The surface this binder covers is largely hydrophobic, built from strands, loops and a short helical stretch of a Bacteroidota protein with a glycosylhydrolase-like jelly roll fold. A 64-residue minibinder lays two helices across it. Every structure and every change in binding here is computed from modelled interfaces, not measured.

The target: MAIEGEWSVQFDQKGRGPKNPIAFTTLQDWSKSENDSVKYFSGHAIYAKSFNFDQAKQGETIMLDLGNLTAIAKVKLNGIAVGGAWIAPFRIDITSVLKAGENKLEISVVNTWVNRLIGDSKLPEAQRKTSLTVNPYKPDSKLQPSGLLGPVKIEVMN

The starting binder: VSEWEIRQYGLYVARARRKRDRVLNDPDSTDDDRLIARVDYESALLAAEEMMGPELAERFRRAQ

Modelled complex:
């Protein structure tokens, strides 16, 4: 069961993202955005969406599969932390928290800082957070795919 | 926050380090390739620390 439709995405202000939540009508690569504050964003963002689920049958295990993402995700379902995704495959057992009817899903995603470094390469040296003294990226460096790319799916297993 | 979660961050960081080391150890890598690989590894660490928050990041560093 694919979780399709619109996501509300709130980007963290520390990463110089958009101040207000943005509607993603589909899950999309941040690096492909026409909005530069999303295109070059690196840091923390929260995806929010509701979905309906009928009813788990006795003995079924229900998995949330996040599909593809970079780099790390953590998930709340119905306000309850259900786990995280550090290394593919990005799958989380949600059986104990999933409800019949409406469920409220939050996916926190953090990306690496590569795209921010590319965006900042047009300016004086960006803030140094590591032992490195130089930004190796250039304005024309290839941006990395970023964010929750999906598809986000519910999988029923016996 | 459980010890299992700290171990998951450890596995993530170790994988990122191995990706860096493959480039550093490849005799065909250029100096630019090596510099990018080092920055990519540091970027991966910063991502993990951002998701952790300051308290867990401190515990993670001690556990390393």
């Amino acid at each position: 069961m694919a979780i399709e439709g619109e996501w509300s995405v709130q980007f963290d202000q520390k990463g110089r993202g958009p101040k207000n939540p943005i509607a993603f009508t589909t899950l999309q690569d941040w690096s492909k955005s026409e909005n530069d504050s999303v295109k070059y964003f690196s840091g923390h963002a929260i995806y929010a969406k509701s979905f309906n689920f009928d009813q788990a049958k006795q003995g079924e295990t229900i998995m949330l599969d996040l599909g593809n993402l970079t780099a790390i995700a953590k998930v709340k379902l119905n306000g309850i932390a259900v786990g995280g995704a550090w290394i593919a495959p990005f799958r989380i057992d949600i059986t104990s928290v999933l409800k019949a009817g409406e469920n409220k899903l939050e996916i926190s995603v953090v990306n690496t800082w590569v795209n921010r470094l590319i965006g900042d390469s047009k300016l004086p040296e960006a803030q140094r957070k590591t032992s490195l003294t130089v930004n190796p990226y250039k304005p024309d460096s290839k941006l990395q795919p970023s964010g929750l790319l999906g598809p986000v799916k519910i999988e029923v297993m016996n | 926050v459980s010890e299992w979660e700290i171990r998951q961050y450890g596995l993530y960081v170790a994988r990122a380090r191995r990706k860096r080391d493959r480039v550093l150890n490849d005799p065909d890598s250029t100096d630019d390739d090596r510099l990018i690989a080092r920055v990519d590894y540091e970027s991966a660490l910063l991502a993990a620390e951002e998701m952790m928050g300051p308290e867990l990041a401190e515990r993670f560093r001690r556990a390393q």

The binder's first helix lies along the target's Ile72 and Trp86, while its second runs from the target's Pro136 past Trp113 to Val110. We begin with this design as the running best.

## Variant 1

The W4R/Y12Q variant is predicted to bind the target far worse. The binder's Trp4 rests on the target's Trp86, and its Tyr12 on Ala71, Ile72 and Trp86. The variant cannot be placed reliably, perhaps because polar side chains replace aromatic rings on a greasy patch.

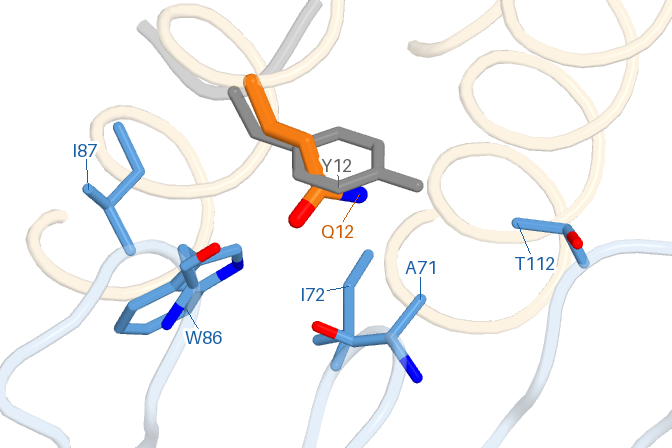
Y12Q laid onto the earlier pose near Ile72 and Trp86, with the old side chain gray, the new one orange and target residues blue. These views use one predicted model apiece and draw its polar contacts as dashes; some don't hold up in repeat predictions, and the text doesn't count them.

## Variant 2

As I read the prediction, L11F/A48V is a loss for binding. The binder's Leu11 only grazes the target's Ile87, as its Ala48 does Ile72. Larger side chains might crowd these edges, but there is no trustworthy pose to check.

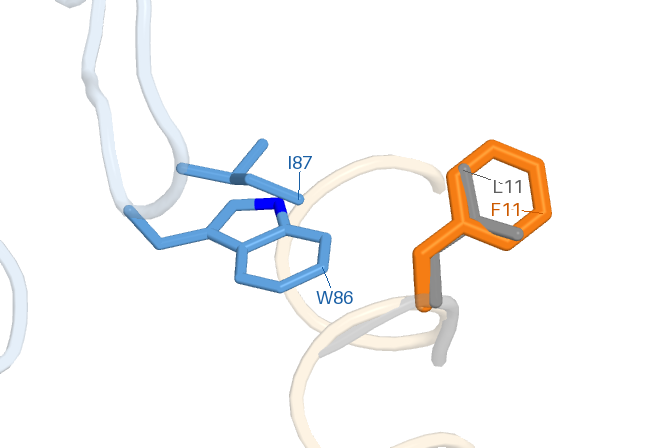
L11F beside the target's Trp86 and Ile87.

## Variant 3

Against the running best, the A44Y/A47H variant's predicted hold is much looser. The binder's Ala47 sits against the target's Val110 and Thr112, and Ala44 brushes Thr112. The modelled placement becomes uncertain, and I suspect rings will not fit where methyl groups did.

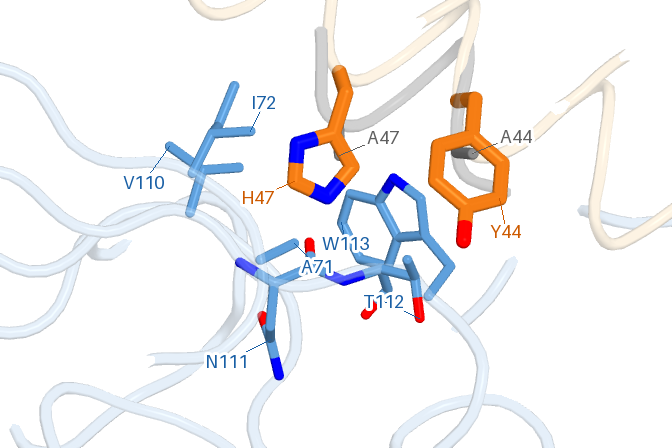
A44Y/A47H with the target's Val110, Thr112 and Trp113.

## Variant 4

Next, D40L/L46R. Predicted affinity: worsened. Leucine cannot keep the hydrogen bond from the binder's Asp40 to the target's Tyr137, and arginine brings positive charge where Leu46 lies on the target's Trp113. With no dependable pose, either could be responsible.

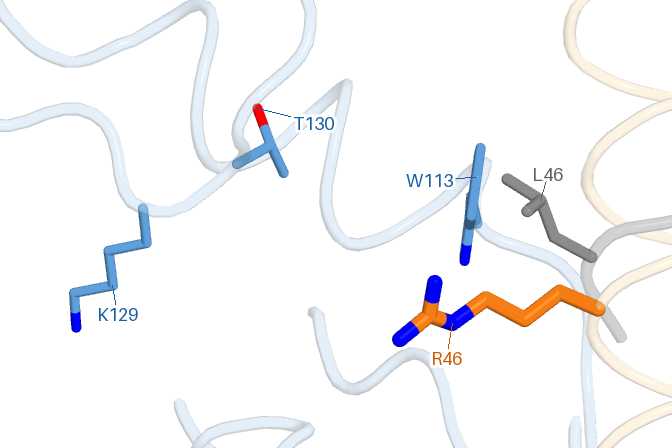
L46R near the target's Trp113, Lys129 and Thr130.

## Variant 5

The A47I/A48I variant is predicted to bind the target less well. Branched side chains replace the binder's alanines facing the target's Val110, Thr112 and Ile72, and no clear pose emerges. Isoleucine suits this surface chemically, so the trouble may be space.

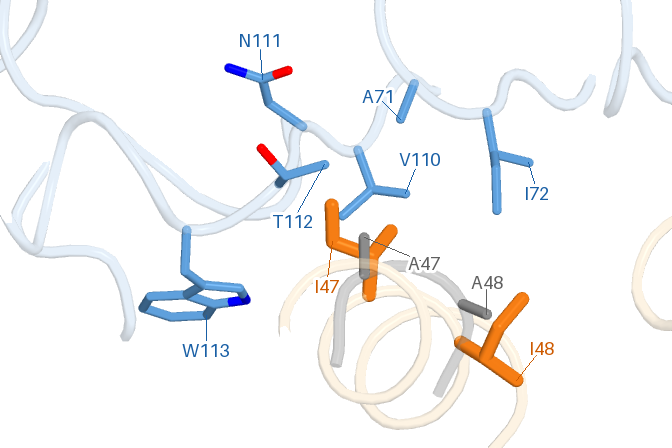
A47I/A48I laid onto the earlier pose, near the target's Ile72, Val110 and Thr112.

## Variant 6

I read Q8F/M51L as a predicted gain for binding. The binder's Gln8 touches only the target's Trp86, whereas Phe8 spreads over Ile72, Gly84, Ala85 and Trp86 and makes a backbone hydrogen bond with Trp86. Leu51 keeps methionine's packing on the target's Ile72, Ala73, Lys74 and Val110, but lets go of Ser108 and Val109.

Around them, the binder's Trp4 shifts to the target's Gly83, and Leu11 meets Trp86 as Glu5 and Tyr9 leave it. Covering that patch with a ring is an attractive explanation, though the substitutions come together. Both are carried forward in the new running best.

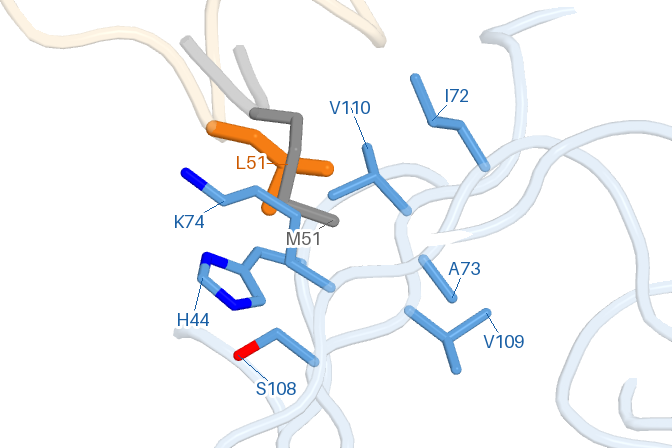
M51L among the target's Ile72, Ala73, Lys74 and Val110.

## Variant 7

The E5Q/Y12V variant's modelled hold is far looser than that of the running best. It gives up the charge behind the binder's Glu5 salt bridge to the target's Lys74, along with the Tyr12 ring on Ile72 and Trp86. Valine may be too short to substitute, though the pose is unresolved.

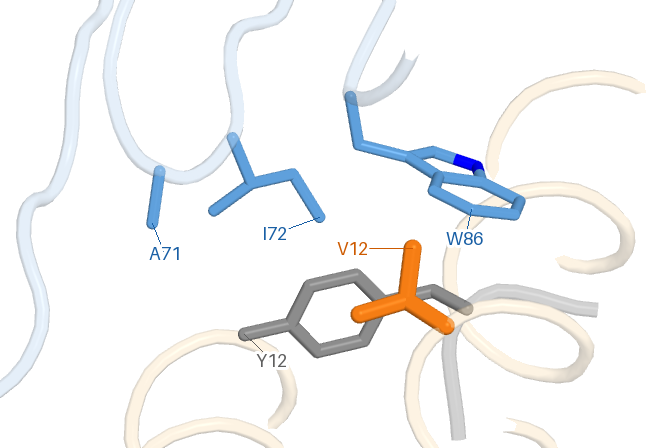
Y12V laid onto the earlier pose, by the target's Ala71, Ile72 and Trp86.

## Variant 8

Now Y12H/S43N. Expected affinity: sharply worsened. Histidine offers a smaller, more polar ring to the target's Ile72 and Trp86. The binder's Ser43 now hydrogen-bonds to the backbone of the target's Trp113, and asparagine may be too long for that. No reliable pose settles the matter.

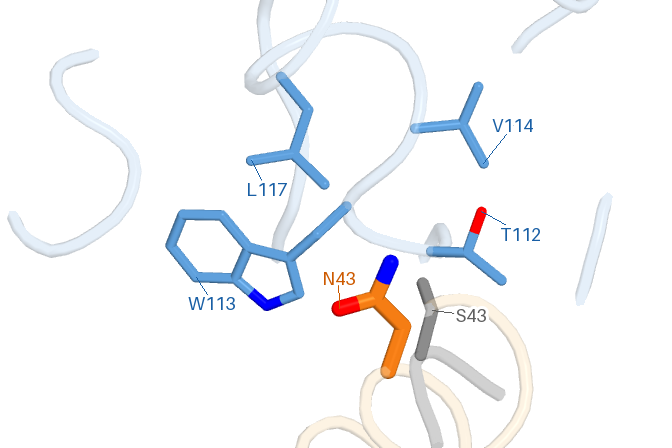
S43N beside the target's Thr112, Trp113 and Val114.

## Variant 9

The Y12L/E50A variant is expected to bind much worse, and its placement is uncertain. Leucine is hydrophobic but lacks tyrosine's flat face for the target's Ile72 and Trp86. Alanine removes the binder's Glu50, which packs on the target's Val110 and pairs with Lys14, while sitting near the like-charged Asp12.

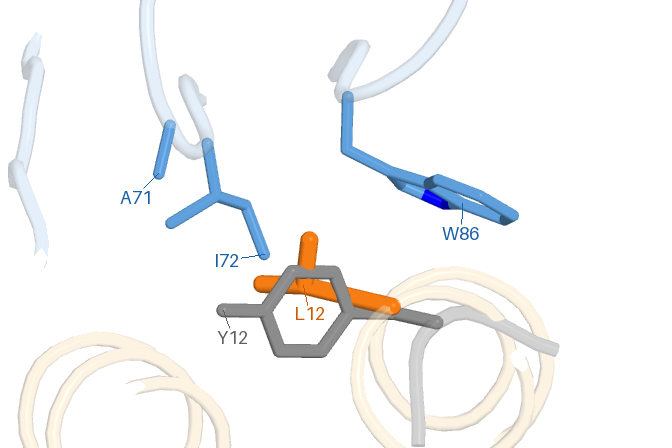
Y12L laid onto the earlier pose, by the target's Ala71, Ile72 and Trp86.

## Variant 10

To my eye, W4S/Y12M is a large predicted loss. The binder's Trp4 lies on the target's Lys74 and Gly83, a reach serine lacks, and flexible methionine replaces the ring on Ile72 and Trp86. No convincing pose results, plausibly for want of aromatic surface.

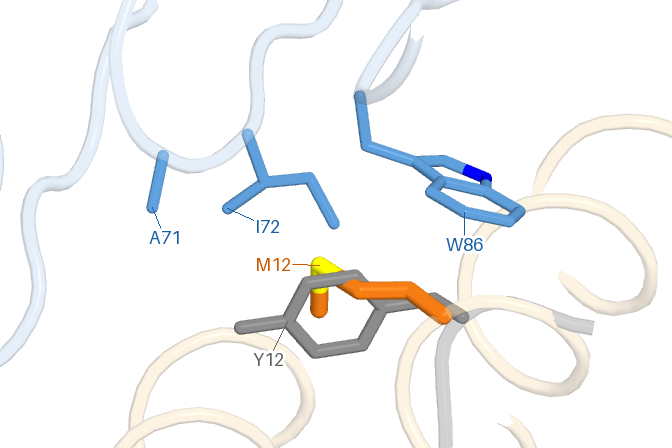
Y12M laid onto the earlier pose, by the target's Ala71, Ile72 and Trp86.

## Variant 11

Compared with the running best, I36A/A47I has a far looser predicted hold. It trims the binder's Ile36, which rests on the target's Pro136, and enlarges Ala47 against Val110. A gap and a clash are both conceivable, but the variant cannot be positioned with confidence.

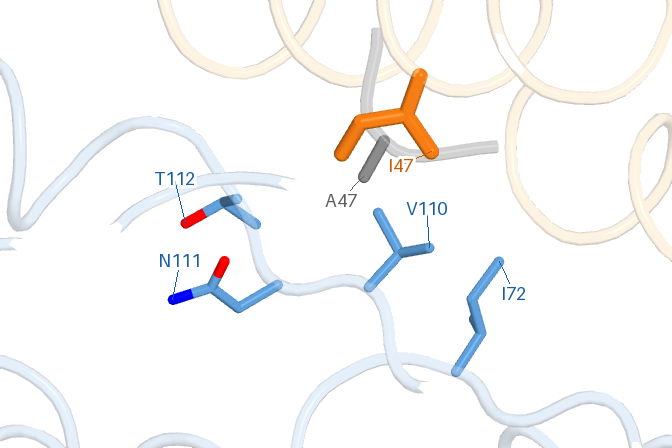
A47I near the target's Ile72, Val110 and Thr112.

## Variant 12

Then V1Q/E50Q. Predicted affinity: improved. Neither valine nor glutamine at the binder's position 1 holds steady contact with the target. Gln50 keeps glutamate's packing on the target's Val110, losing both the salt bridge to Lys14 and the repulsion from Asp12. I infer that neutrality is worth the trade, although E50Q is not tried alone.

Elsewhere, the binder's Tyr9 gains a hydrogen bond to the backbone of the target's Ala73, and Glu42 meets Trp113, while Phe8 leaves Ile72 and Arg15 leaves Ile87. This becomes the running best.

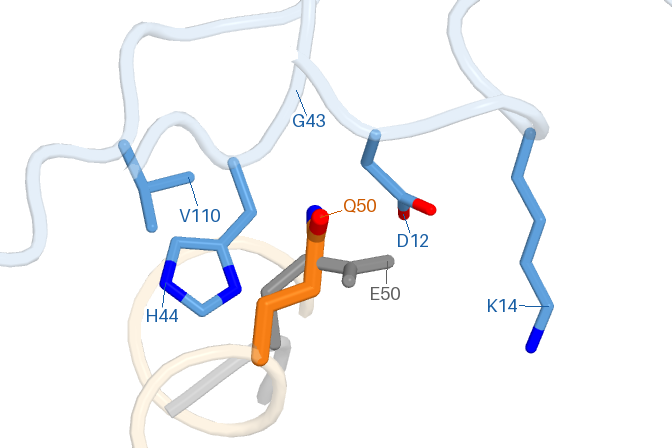
E50Q with the target's Asp12, Lys14 and Val110.

## Variant 13

The L35I/A48G variant is predicted to bind far worse. The binder's Leu35 spans the target's Val134 and Pro136, but isoleucine reaches only Pro136. Gly48 loses alanine's light touch on the target's Ile72 and may weaken the helix. Some packing appears elsewhere, but the binder's Phe8 and Tyr9 lose their backbone hydrogen bonds with the target.

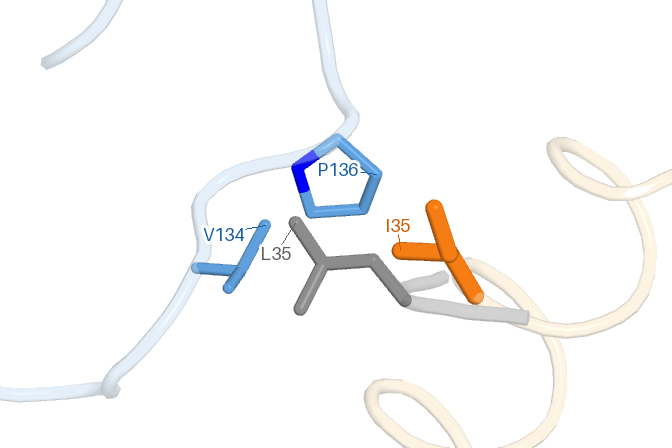
L35I against the target's Val134 and Pro136.

## Variant 14

I take W4L/L11V as a heavy loss in modelled binding. Leu4 loses tryptophan's contact with the target's Gly83, while Val11 still meets Trp86 as leucine does. The binder's Phe8 and Tyr9 again lose those hydrogen bonds, suggesting that the first helix sits differently.

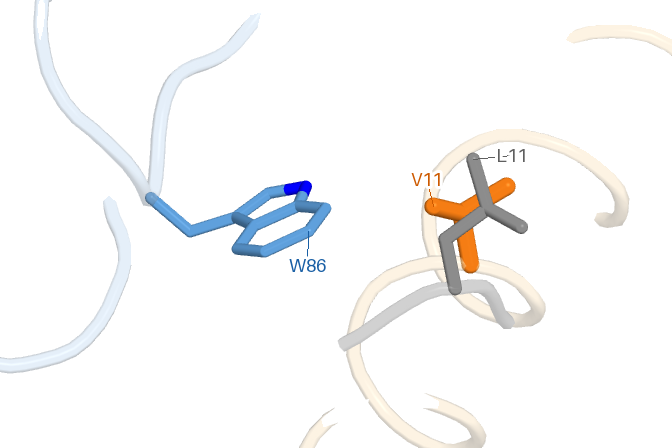
L11V next to the target's Trp86.

## Variant 15

Judged against the running best, the L11G/L46D variant's predicted hold is firmer. Gly11 gives up most of leucine's contact with the target's Trp86. Asp46 keeps leucine's packing on the target's Trp113 and adds a hydrogen bond, a natural pairing of a carboxylate with the indole NH. That bond may drive the gain, though glycine's share is unknown. Both substitutions pass into the running best.

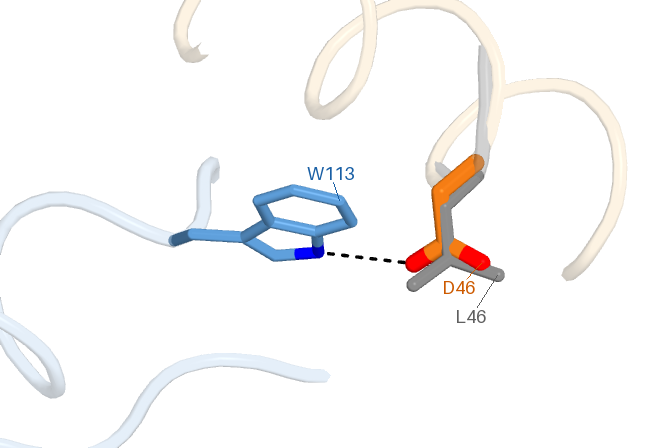
L46D beside the target's Trp113.

## Variant 16

On to E5Y/Y12M. Computed affinity: greatly worsened, with no dependable pose. Tyrosine cannot reproduce the binder's Glu5 salt bridge to the target's Lys74, and methionine again replaces the ring on Ile72 and Trp86. Every variant lacking Tyr12 has fared badly, although each carries another substitution too.

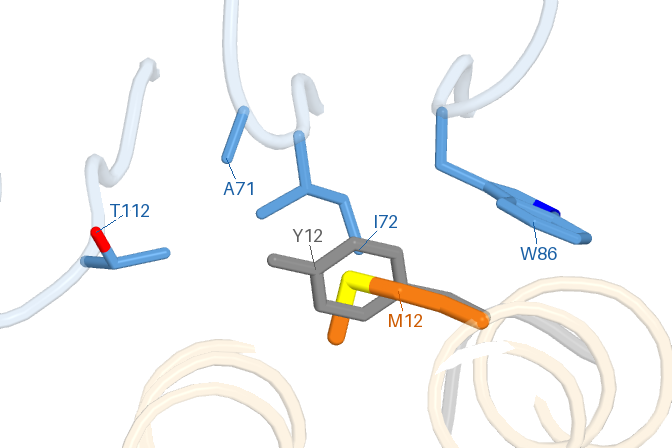
Y12M near the target's Ile72, Trp86 and Thr112.

## Variant 17

The S43N/A47D variant is expected to bind much worse. Asn43 still touches the target's Trp113 but loses serine's hydrogen bond to its backbone. Asp47 meets the target's Thr112 as well as Val110, likely pressing a charge into a spot better suited to alanine. The binder's Val39 and Glu42 also come off Trp113, and new contacts along the first helix apparently cannot compensate.

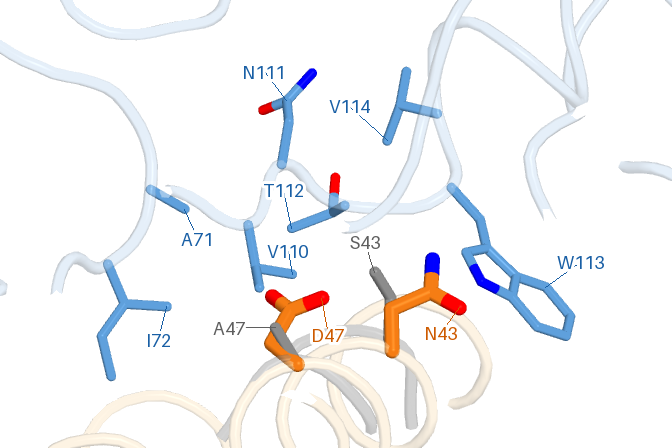
S43N/A47D with the target's Val110, Thr112 and Trp113.

## Variant 18

The way I see the prediction, D40F/Q50S is a non-event for binding. Phe40 drops aspartate's hydrogen bond to the target's Tyr137 and finds no steady partner. Ser50 exchanges glutamine's packing on the target's Val110 for a hydrogen bond to His44. The binder's Tyr9 and Ser43 lose their hydrogen bonds to the target's backbone, while Phe8 regains Ile72. These changes may roughly cancel, and the running best stands.

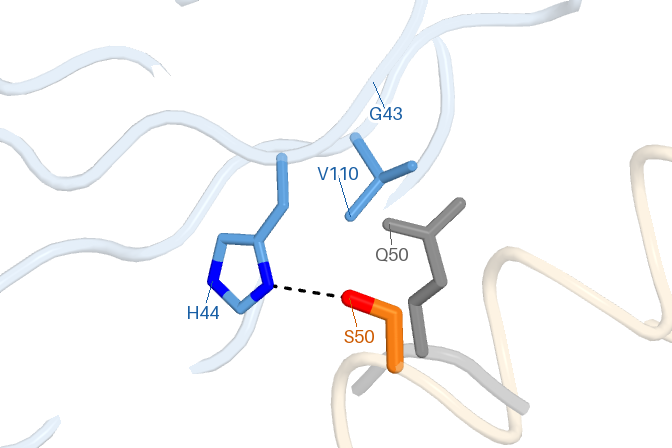
Q50S with the target's Gly43, His44 and Val110.

## What this target wants

The overall best is variant 15, carrying V1Q/Q8F/L11G/L46D/E50Q/M51L. It has a confidently modelled interface and is predicted to bind far better than the start.

Its sequence: QSEWEIRFYGGYVARARRKRDRVLNDPDSTDDDRLIARVDYESALDAAEQLMGPELAERFRRAQ

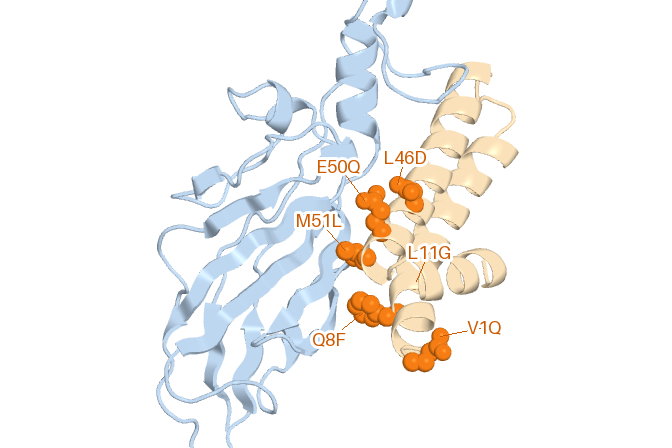
The final complex, with the target pale blue, the binder pale orange and side chains that differ from the start as orange spheres.

Because substitutions come in pairs, the lessons for single positions are inferences. On the binder's first helix, the predictions favor aromatic rings: Trp4 on the target's Gly83, Phe8 across Gly84 to Trp86, Tyr9 on Ile72, and Tyr12 on Ile72 and Trp86. The binder's Glu5 supplies a charge for the target's Lys74, while position 11 can do without a side chain.

On the second helix, they favor hydrophobic Leu35, Ile36 and Val39 around the target's Pro136, and Leu51 over its Ile72 and Val110. The target's Trp113 is best met by small hydrogen-bonding partners, the binder's Ser43 and Asp46. Position 47 suits alanine, and position 50, near the target's Asp12, a neutral polar side chain. The bond from the binder's Asp40 to the target's Tyr137 may be dispensable.

What the predictions discourage is replacing the binder's Trp4 or Tyr12, lengthening Ser43, or forcing bulk or charge into position 47 and its neighboring alanines.